# Fitting a helical minibinder to the MICAL2 bMERB domain

Let's begin with the surface our binder covers: a helical face of the bMERB domain of mouse MICAL2, an F-actin monooxygenase. Aromatic and aliphatic side chains run along it, with glutamates, lysines and arginine nearby. Our 65-residue minibinder lays two helices against this face.

Here is the target: KQEELKRLHKAQAIQRQLEEVEERQRTLAIQGVKLEKVLRGEAADSGTQDEAQLLQEWFKLVLEKNKLMRYESELLIMAQELELEDHQSRLEQKLRQKMLKDEGQKDENDLKEEQEIFEEMMQVIEQRNKLVDSLEEQRVKERTQDQHFEN

And here is the starting binder: SSELFQRLLLKVNKGMLELVGELAEELSKVMGEEEAEAKAFEVLSDIALEILSEIEETLEALEEQ

Predicted starting complex, target first:
């Protein structure tokens, strides 16, 4: 019960963060187009025409957008893992109840149901392991890329 | 090395920023103007970063030789 509430709060936090990322991405796109219009001269020439400076500003937006996209990907993976954690918890509870309820000899249907639950649990654990591996692999790539452009 | 990369960075970004304007104009024929601008920025900013990443990796590999 308390663990379910903690997972619900985490899922809600992830959703809020995804909404914030999406809004920031829209803001960056607007800023990027404004810089393109200045570079083309659509905004009246005000005497601020350092092309190199404008292009550096644009690239800062590119880098920030990329970091937001990577963060969004991480949040989606974390949300997916959280859903699998909930699924595994429900399967564990179901298996536990079957084992307690059957204090006498188990019949063939009981054993079949227990085996099916166990097999589904193993599939969920495998999927969770793949998600964790994907997240780690992504984080390694992100650190390498950040080192190339952050100095 | 670093000076070369900075010159290439500016050239790539200038090309991509100009393409943002062209792509947004074409996309606006089939979607809203703001949506077209956001999509064009999204697509071309990703491409710009990929190109610069490949260029930097290539230059680093050459310096290690």
């Amino acid at each position: 019960k308390q663990e379910e509430l903690k997972r619900l709060h985490k899922a809600q936090a992830i959703q809020r963060q995804l909404e914030e990322v999406e809004e920031r991405q829209r803001t960056l796109a607007i800023q990027g187009v404004k810089l393109e219009k200045v570079l083309r001269g659509e905004a009246a020439d005000s005497g601020t025409q350092d092309e190199a400076q404008l292009l550096q500003e644009w690239f800062k937006l590119v880098l920030e957008k990329n970091k937001l996209m990577r963060y969004e990907s991480e949040l989606l993976i974390m949300a997916q893992e959280l859903e699998l954690e909930d699924h595994q918890s429900r399967l564990e509870q179901k298996l536990r109840q079957k084992m307690l309820k059957d204090e006498g000899q188990k019949d063939e249907n009981d054993l079949k149901e227990e085996q099916e639950i166990f097999e589904e649990m193993m599939q969920v654990i495998e999927q969770r392991n793949k998600l964790v591996d994907s997240l780690e692999e992504q984080r390694v790539k992100e650190r390498t890329q950040d080192q190339h452009f952050e100095n | 090395s670093s000076e070369l990369f900075q010159r290439l960075l500016l050239k790539v970004n200038k090309g991509m920023l100009e393409l943002v304007g062209e792509l947004a104009e074409e996309l606006s024929k089939v979607m809203g103007e703001e949506e077209a601008e956001a999509k064009a920025f999204e697509v071309l900013s990703d491409i710009a970063l990929e190109i610069l990443s490949e260029i930097e990796e290539t230059l680093e590999a050459l310096e290690e030789q």

Every structure and effect we discuss comes from a computed assessment of the interface, not from measurement. Each design makes its swaps in the best binder so far, the incumbent, and is compared with it. Swapped residues always belong to the binder, and the partners they touch belong to the target.

## Asn13Tyr + Lys14Tyr + Glu42Asn

On binder helix 1, Asn13 rests against the target's Trp58 and Phe59, while Lys14 touches Leu55 and forms a salt bridge with Glu51. On helix 2, Glu42 meets Lys65.

The prediction for these swaps against MICAL2 is strongly unfavorable, so we keep the starting binder. No reliable pose emerges. Two bulky rings may crowd helix 1, and the lost charges may matter, but we cannot separate the causes.

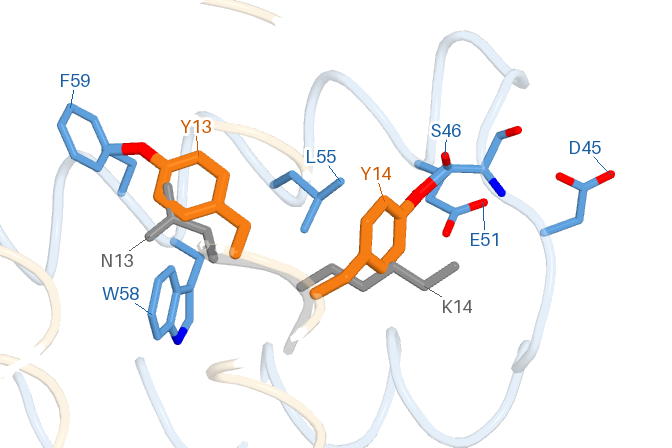
Lys14Tyr and Asn13Tyr near target Glu51, Leu55, Trp58 and Phe59, with old side chains gray, new ones orange and target residues blue. Throughout, dashed lines are the polar contacts of just the one model drawn; the text counts only contacts that most of the models share.

## Leu17Val

Leu17, on helix 1, sits against the target's Glu36, Leu39 and Trp58.

Relative to the incumbent, Leu17Val is predicted to bind better, and we carry it forward. Valine keeps those partners and adds Arg40, including a hydrogen bond involving the backbone. A side chain that branches close to the backbone plausibly lets the helix settle more snugly here.

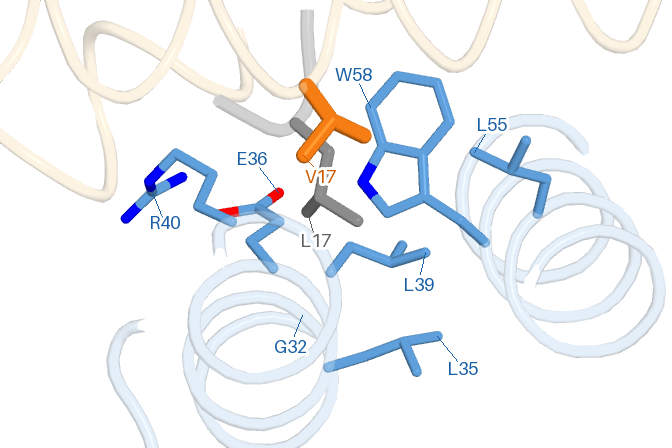
Leu17Val among target Glu36, Leu39, Arg40 and Trp58.

## Leu9Ser + Val17Ile + Leu49Ile

Leu9 on helix 1 and Leu49 on helix 2 share the target's Phe59, and Leu49 also reaches Val62, Asn66 and Phe149. Val17 holds the site we just saw.

This variant is expected to show weaker binding than the incumbent, and we set it aside. Ser9 has no lasting contact, Ile49 loses both phenylalanines, and Ile17 keeps its neighbors without the hydrogen bond. Uncovering the aromatic rings is a likely cost.

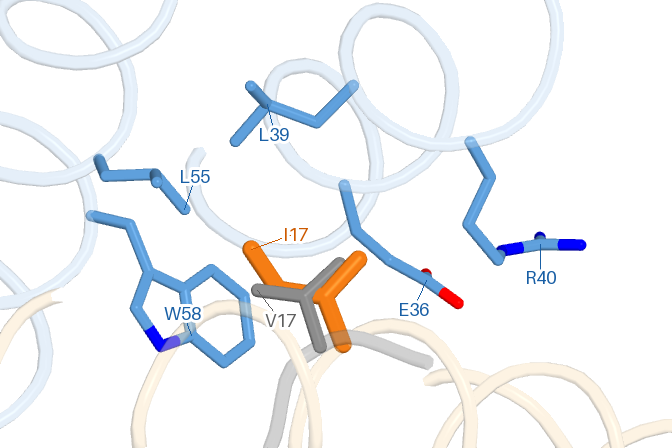
Val17Ile beside target Glu36, Leu39, Arg40 and Trp58.

## Asn13Ala + Glu37Asp

Here two side chains get shorter: Asn13, against the target's Trp58 and Phe59, and Glu37, on helix 2 against Val33.

As for this pair, the binder is predicted to end up binding worse, so the incumbent stays. Asp37 keeps Val33 and forms a salt bridge with Lys37. Ala13 touches Leu55 and Trp58 but misses Phe59, which may again be the trouble, though neither swap is tested alone.

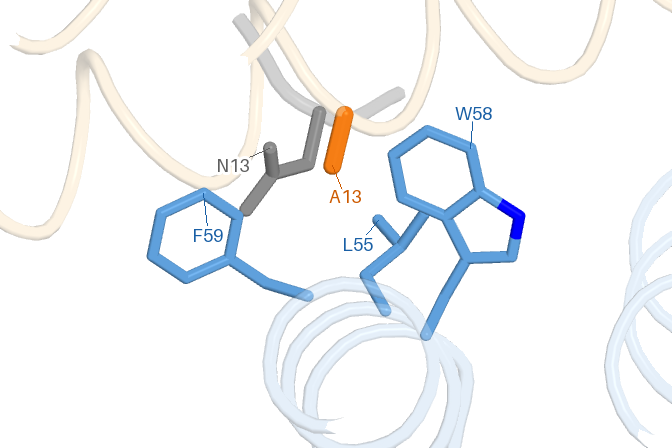
Asn13Ala with target Leu55, Trp58 and Phe59.

## Leu9Thr + Phe41Trp

Leu9 covers the target's Phe59, and Phe41, on helix 2, lies against Trp58, Val62 and Lys65.

The computed verdict is unfavorable, and neither swap is kept. Thr9 still touches Phe59, and Trp41 spreads onto Ala29, Gly32 and Leu61, so broader contact is no guarantee of improvement. A polar hydroxyl beside Phe59 may be a poor substitute for leucine's hydrocarbon.

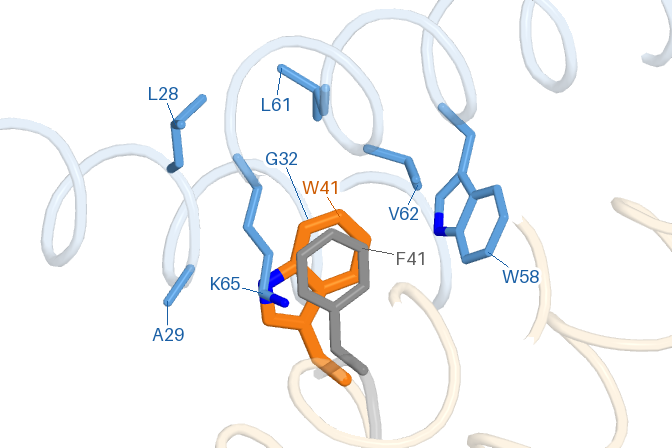
Phe41Trp with target Ala29, Gly32, Trp58, Leu61, Val62 and Lys65.

## Val17Glu + Phe41Asn

Val17 and Phe41 approach the target's Trp58 from different helices, and both now become polar.

Relative to the incumbent, this design is predicted to bind far worse, and we drop it. Its placement is too uncertain for us to read contacts. The swaps presumably strip nonpolar cover from Trp58, and Glu17 could also repel the target's Glu36.

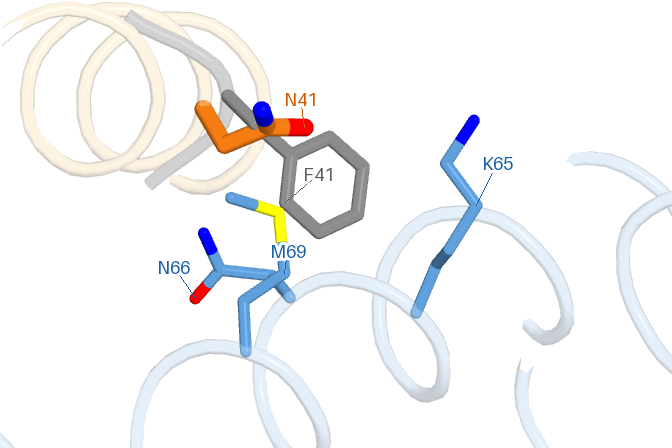
Phe41Asn, with the old binder laid onto the new pose, near target Lys65, Asn66 and Met69.

## Gln6Arg + Leu9Val + Leu52Thr

Gln6, early in helix 1, hydrogen-bonds to the target's Gln56. Leu9 touches Phe59, and Leu52, on helix 2, spans Phe59 and Phe149.

We expect this variant to bind on par with the incumbent, which stays, as it does in any tie. Arg6 only grazes Gln56, while Val9 and Thr52 keep their aromatic partners. Valine is shaped like threonine, so its tolerance at position 9 suggests that nonpolar character matters more there than length.

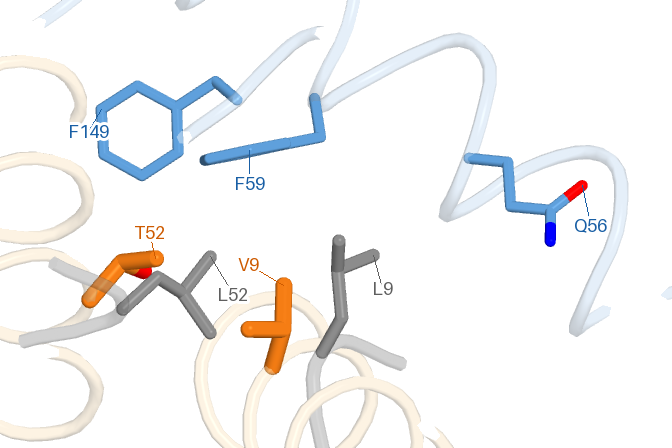
Leu52Thr and Leu9Val with target Gln56, Phe59 and Phe149.

## Glu56His

Toward the end of helix 2, Glu56 leans on the target's His148 and hydrogen-bonds to it.

With Glu56His, modelled binding ends up about as good as before. Histidine stays against His148 and bonds to its backbone, so the negative charge appears dispensable.

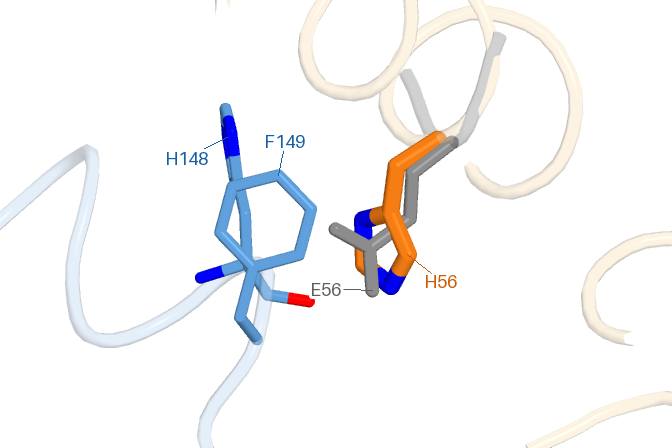
Glu56His beside target His148 and Phe149.

## Leu10Ser

Back on helix 1, Leu10 covers the target's Ala52, Leu55 and Gln56.

The predicted effect of Leu10Ser is essentially none, although serine merely brushes Leu55. This patch of packing apparently contributes little, or small adjustments elsewhere make up for it.

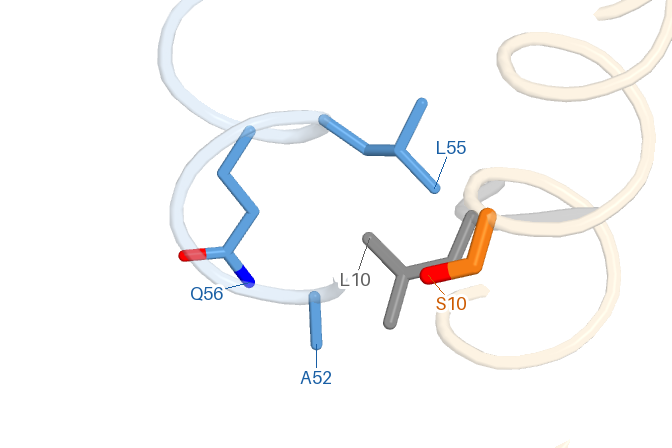
Leu10Ser with target Ala52, Leu55 and Gln56.

## Asn13Val + Ser53Trp

Asn13 contacts the target's Trp58 and Phe59, while Ser53, on helix 2, hardly reaches His148 and Phe149.

Relative to the incumbent, the pair is predicted to bind about the same. Val13 touches Leu55, Trp58 and Phe59, retaining the ring that alanine lost. Trp53 lies across Gln145, His148 and Phe149, yet the added contact brings no net gain.

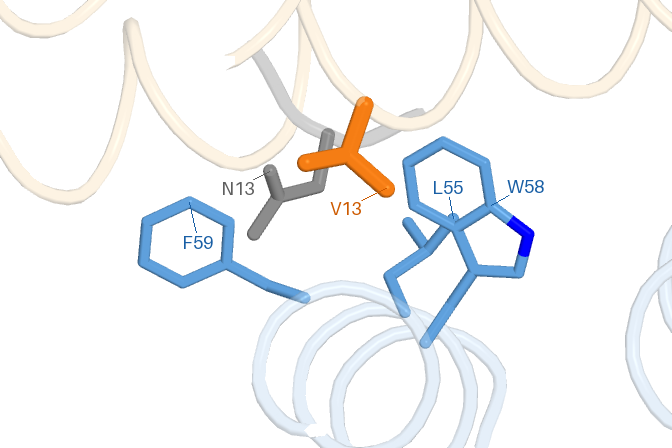
Asn13Val against target Leu55, Trp58 and Phe59.

## Leu10Gln

We return to Leu10, over the target's Ala52, Leu55 and Gln56, with a longer polar replacement.

The Leu10Gln variant is expected to match the incumbent's binding. Glutamine touches Ala52 and Leu55 and hydrogen-bonds to the Ala52 backbone. Together with serine, it suggests a permissive position.

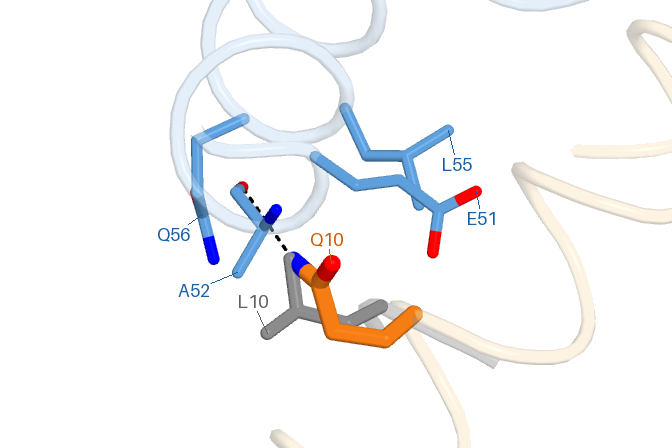
Leu10Gln near target Glu51, Ala52, Leu55 and Gln56.

## Asp46Pro + Leu49Ile

In the middle of helix 2, Asp46 forms a salt bridge with the target's Lys65. One turn along, Leu49 meets Phe59, Val62, Asn66 and Phe149.

With these swaps, predicted binding ends up far worse, and we discard them. There is no trustworthy pose to inspect. Proline is the natural suspect, since it removes the charge and interrupts helical hydrogen bonding, but Ile49 also appeared in an earlier losing design.

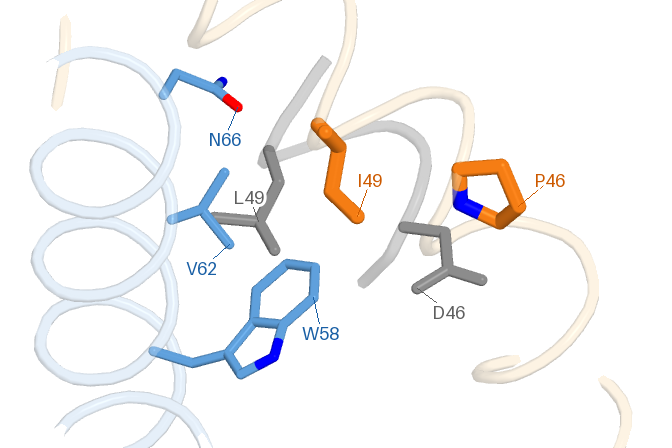
Leu49Ile and Asp46Pro, with the old binder laid onto the new pose, near target Trp58, Val62 and Asn66.

## Ala38Ile + Glu42Asn + Leu49Phe

All three positions lie on helix 2. Ala38 has no stable partner, Glu42 touches the target's Lys65, and Leu49 sits among Phe59, Val62, Asn66 and Phe149.

The prediction is favorable, and this design becomes the incumbent. Ile38 reaches Ala29, and Asn42 keeps Lys65. Phe49 gives up Phe59 but adds Leu63 and Gln145. The larger nonpolar side chains may fill spare room, although no single swap can take the credit.

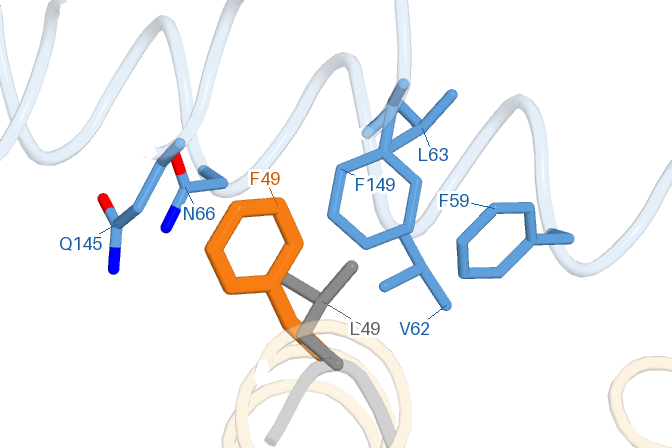
Leu49Phe among target Phe59, Val62, Leu63, Asn66, Gln145 and Phe149.

## Val20Ser + Glu56Ala

Val20, on helix 1, now rests against the target's Glu36, and Glu56 against His148.

Relative to the incumbent, this pair is predicted to bind slightly better, so both swaps go forward. Ser20 hydrogen-bonds to Glu36, and Ala56 still touches His148. Offering a carboxylate a hydroxyl could explain the small gain, but the alanine may contribute too.

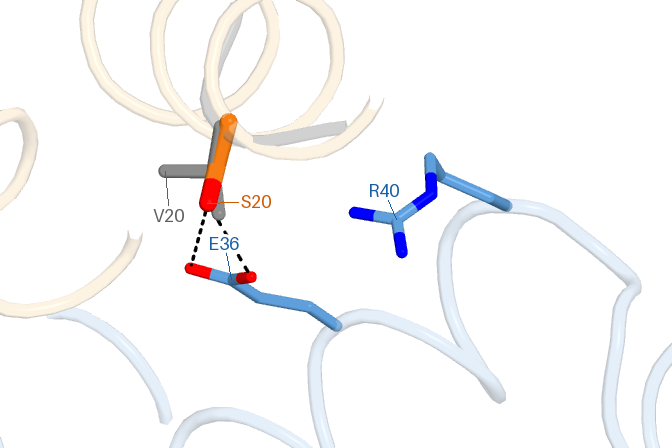
Val20Ser with target Glu36 and Arg40.

## Glu57His

Glu57, late in helix 2, only skims the target's His148.

This variant is expected to bind on par with the incumbent, and we leave it behind. His57 makes fuller contact with His148, but extra packing at this edge again seems to buy little.

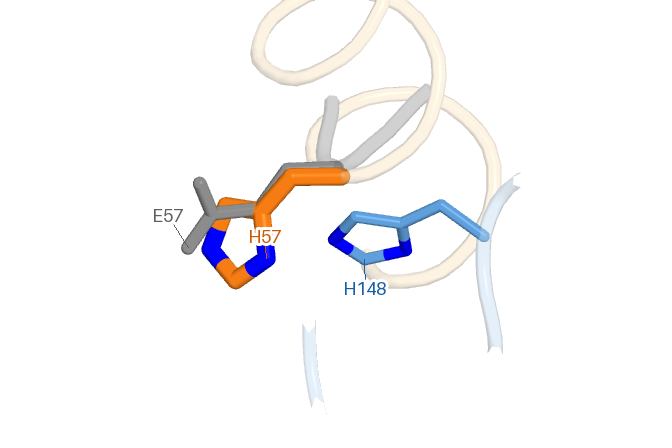
Glu57His beside target His148.

## Phe41Leu

In the incumbent, Phe41 touches the target's Leu28, Ala29, Gly32, Glu36 and Trp58.

As for Phe41Leu, the binder is predicted to do about as well as before, so phenylalanine stays. Leucine trades Leu28 for Val33 and keeps the rest, suggesting that a nonpolar side chain suffices without a ring.

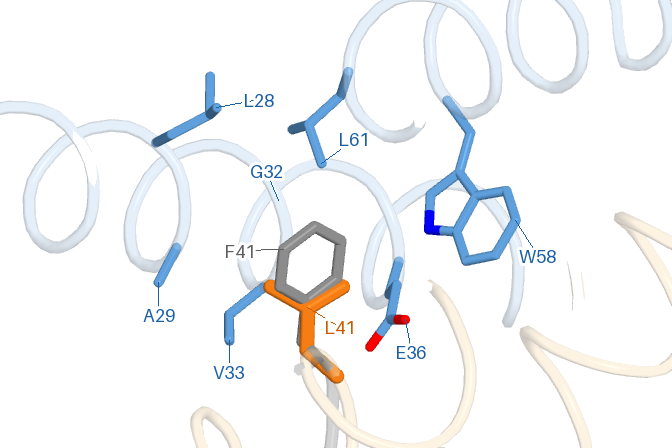
Phe41Leu among target Leu28, Ala29, Gly32, Val33, Glu36 and Trp58.

## Val17Ile + Phe41Trp

Here two neighbors of the target's Trp58 grow: Val17, which also meets Glu36, Leu39 and Arg40, and Phe41, over Ala29 and Gly32.

The computed effect on binding is negligible, and the incumbent holds. Ile17 keeps valine's contacts, including the hydrogen bond, while Trp41 shifts toward Leu61, Val62 and Lys65. Each swap appeared earlier in a losing design with a polar residue at position 9. That adds to our suspicion of those polar swaps, though the surrounding binder has changed since.

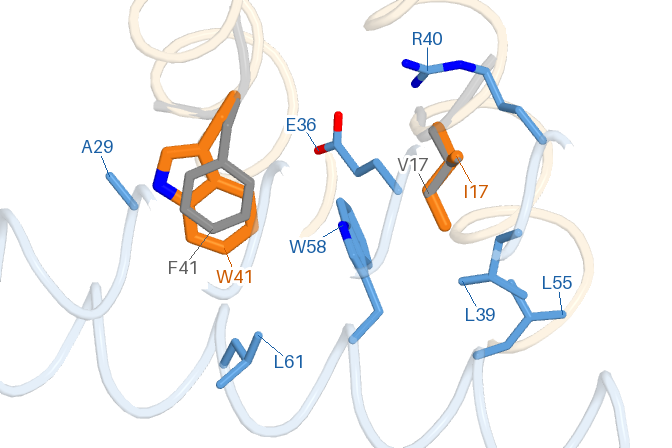
Phe41Trp and Val17Ile with target Ala29, Glu36, Leu39, Arg40, Trp58 and Leu61.

## Leu17Val + Val20Ser + Ala38Ile + Glu42Asn + Leu49Phe + Glu56Ala

These retained swaps give our best design overall, with a confidently modelled interface and far better predicted binding than the start.

Its sequence is: SSELFQRLLLKVNKGMVELSGELAEELSKVMGEEEAEIKAFNVLSDIAFEILSEIAETLEALEEQ

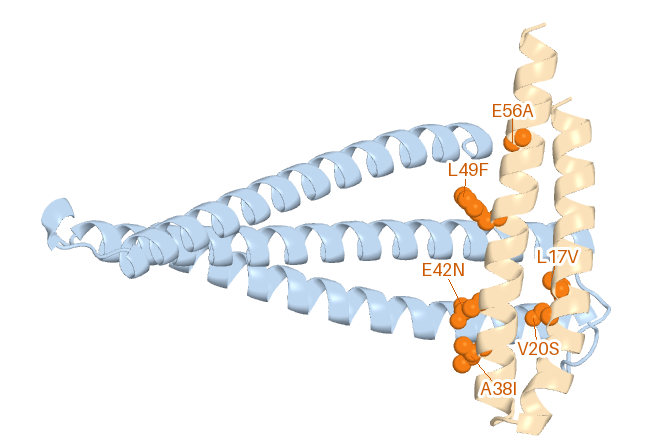
The whole final complex, with the target pale blue, the binder pale orange and side chains that differ from the start as orange spheres.

So what does this target want? The predictions favor nonpolar cover over its Trp58, Phe59 and Phe149. On binder helix 1, that means leucine or valine at 9, a residue at 13 that reaches Phe59, such as asparagine or valine, and valine at 17, where isoleucine can also serve. Serine at 20 supplies a partner for the target's Glu36.

On helix 2, they favor a sizeable hydrophobic residue at 41, aromatic or not, and the combination of Ile38, Asn42 and Phe49, with Asp46 left paired to the target's Lys65. Binder positions 10, 53, 56 and 57 look tolerant.

The warnings all come from combined swaps, so we hold them more loosely. The predictions steer us away from small polar residues at 9, paired tyrosines at 13 and 14, alanine at 13 with aspartate at 37, polar replacements at 17 and 41, and proline in the middle of helix 2.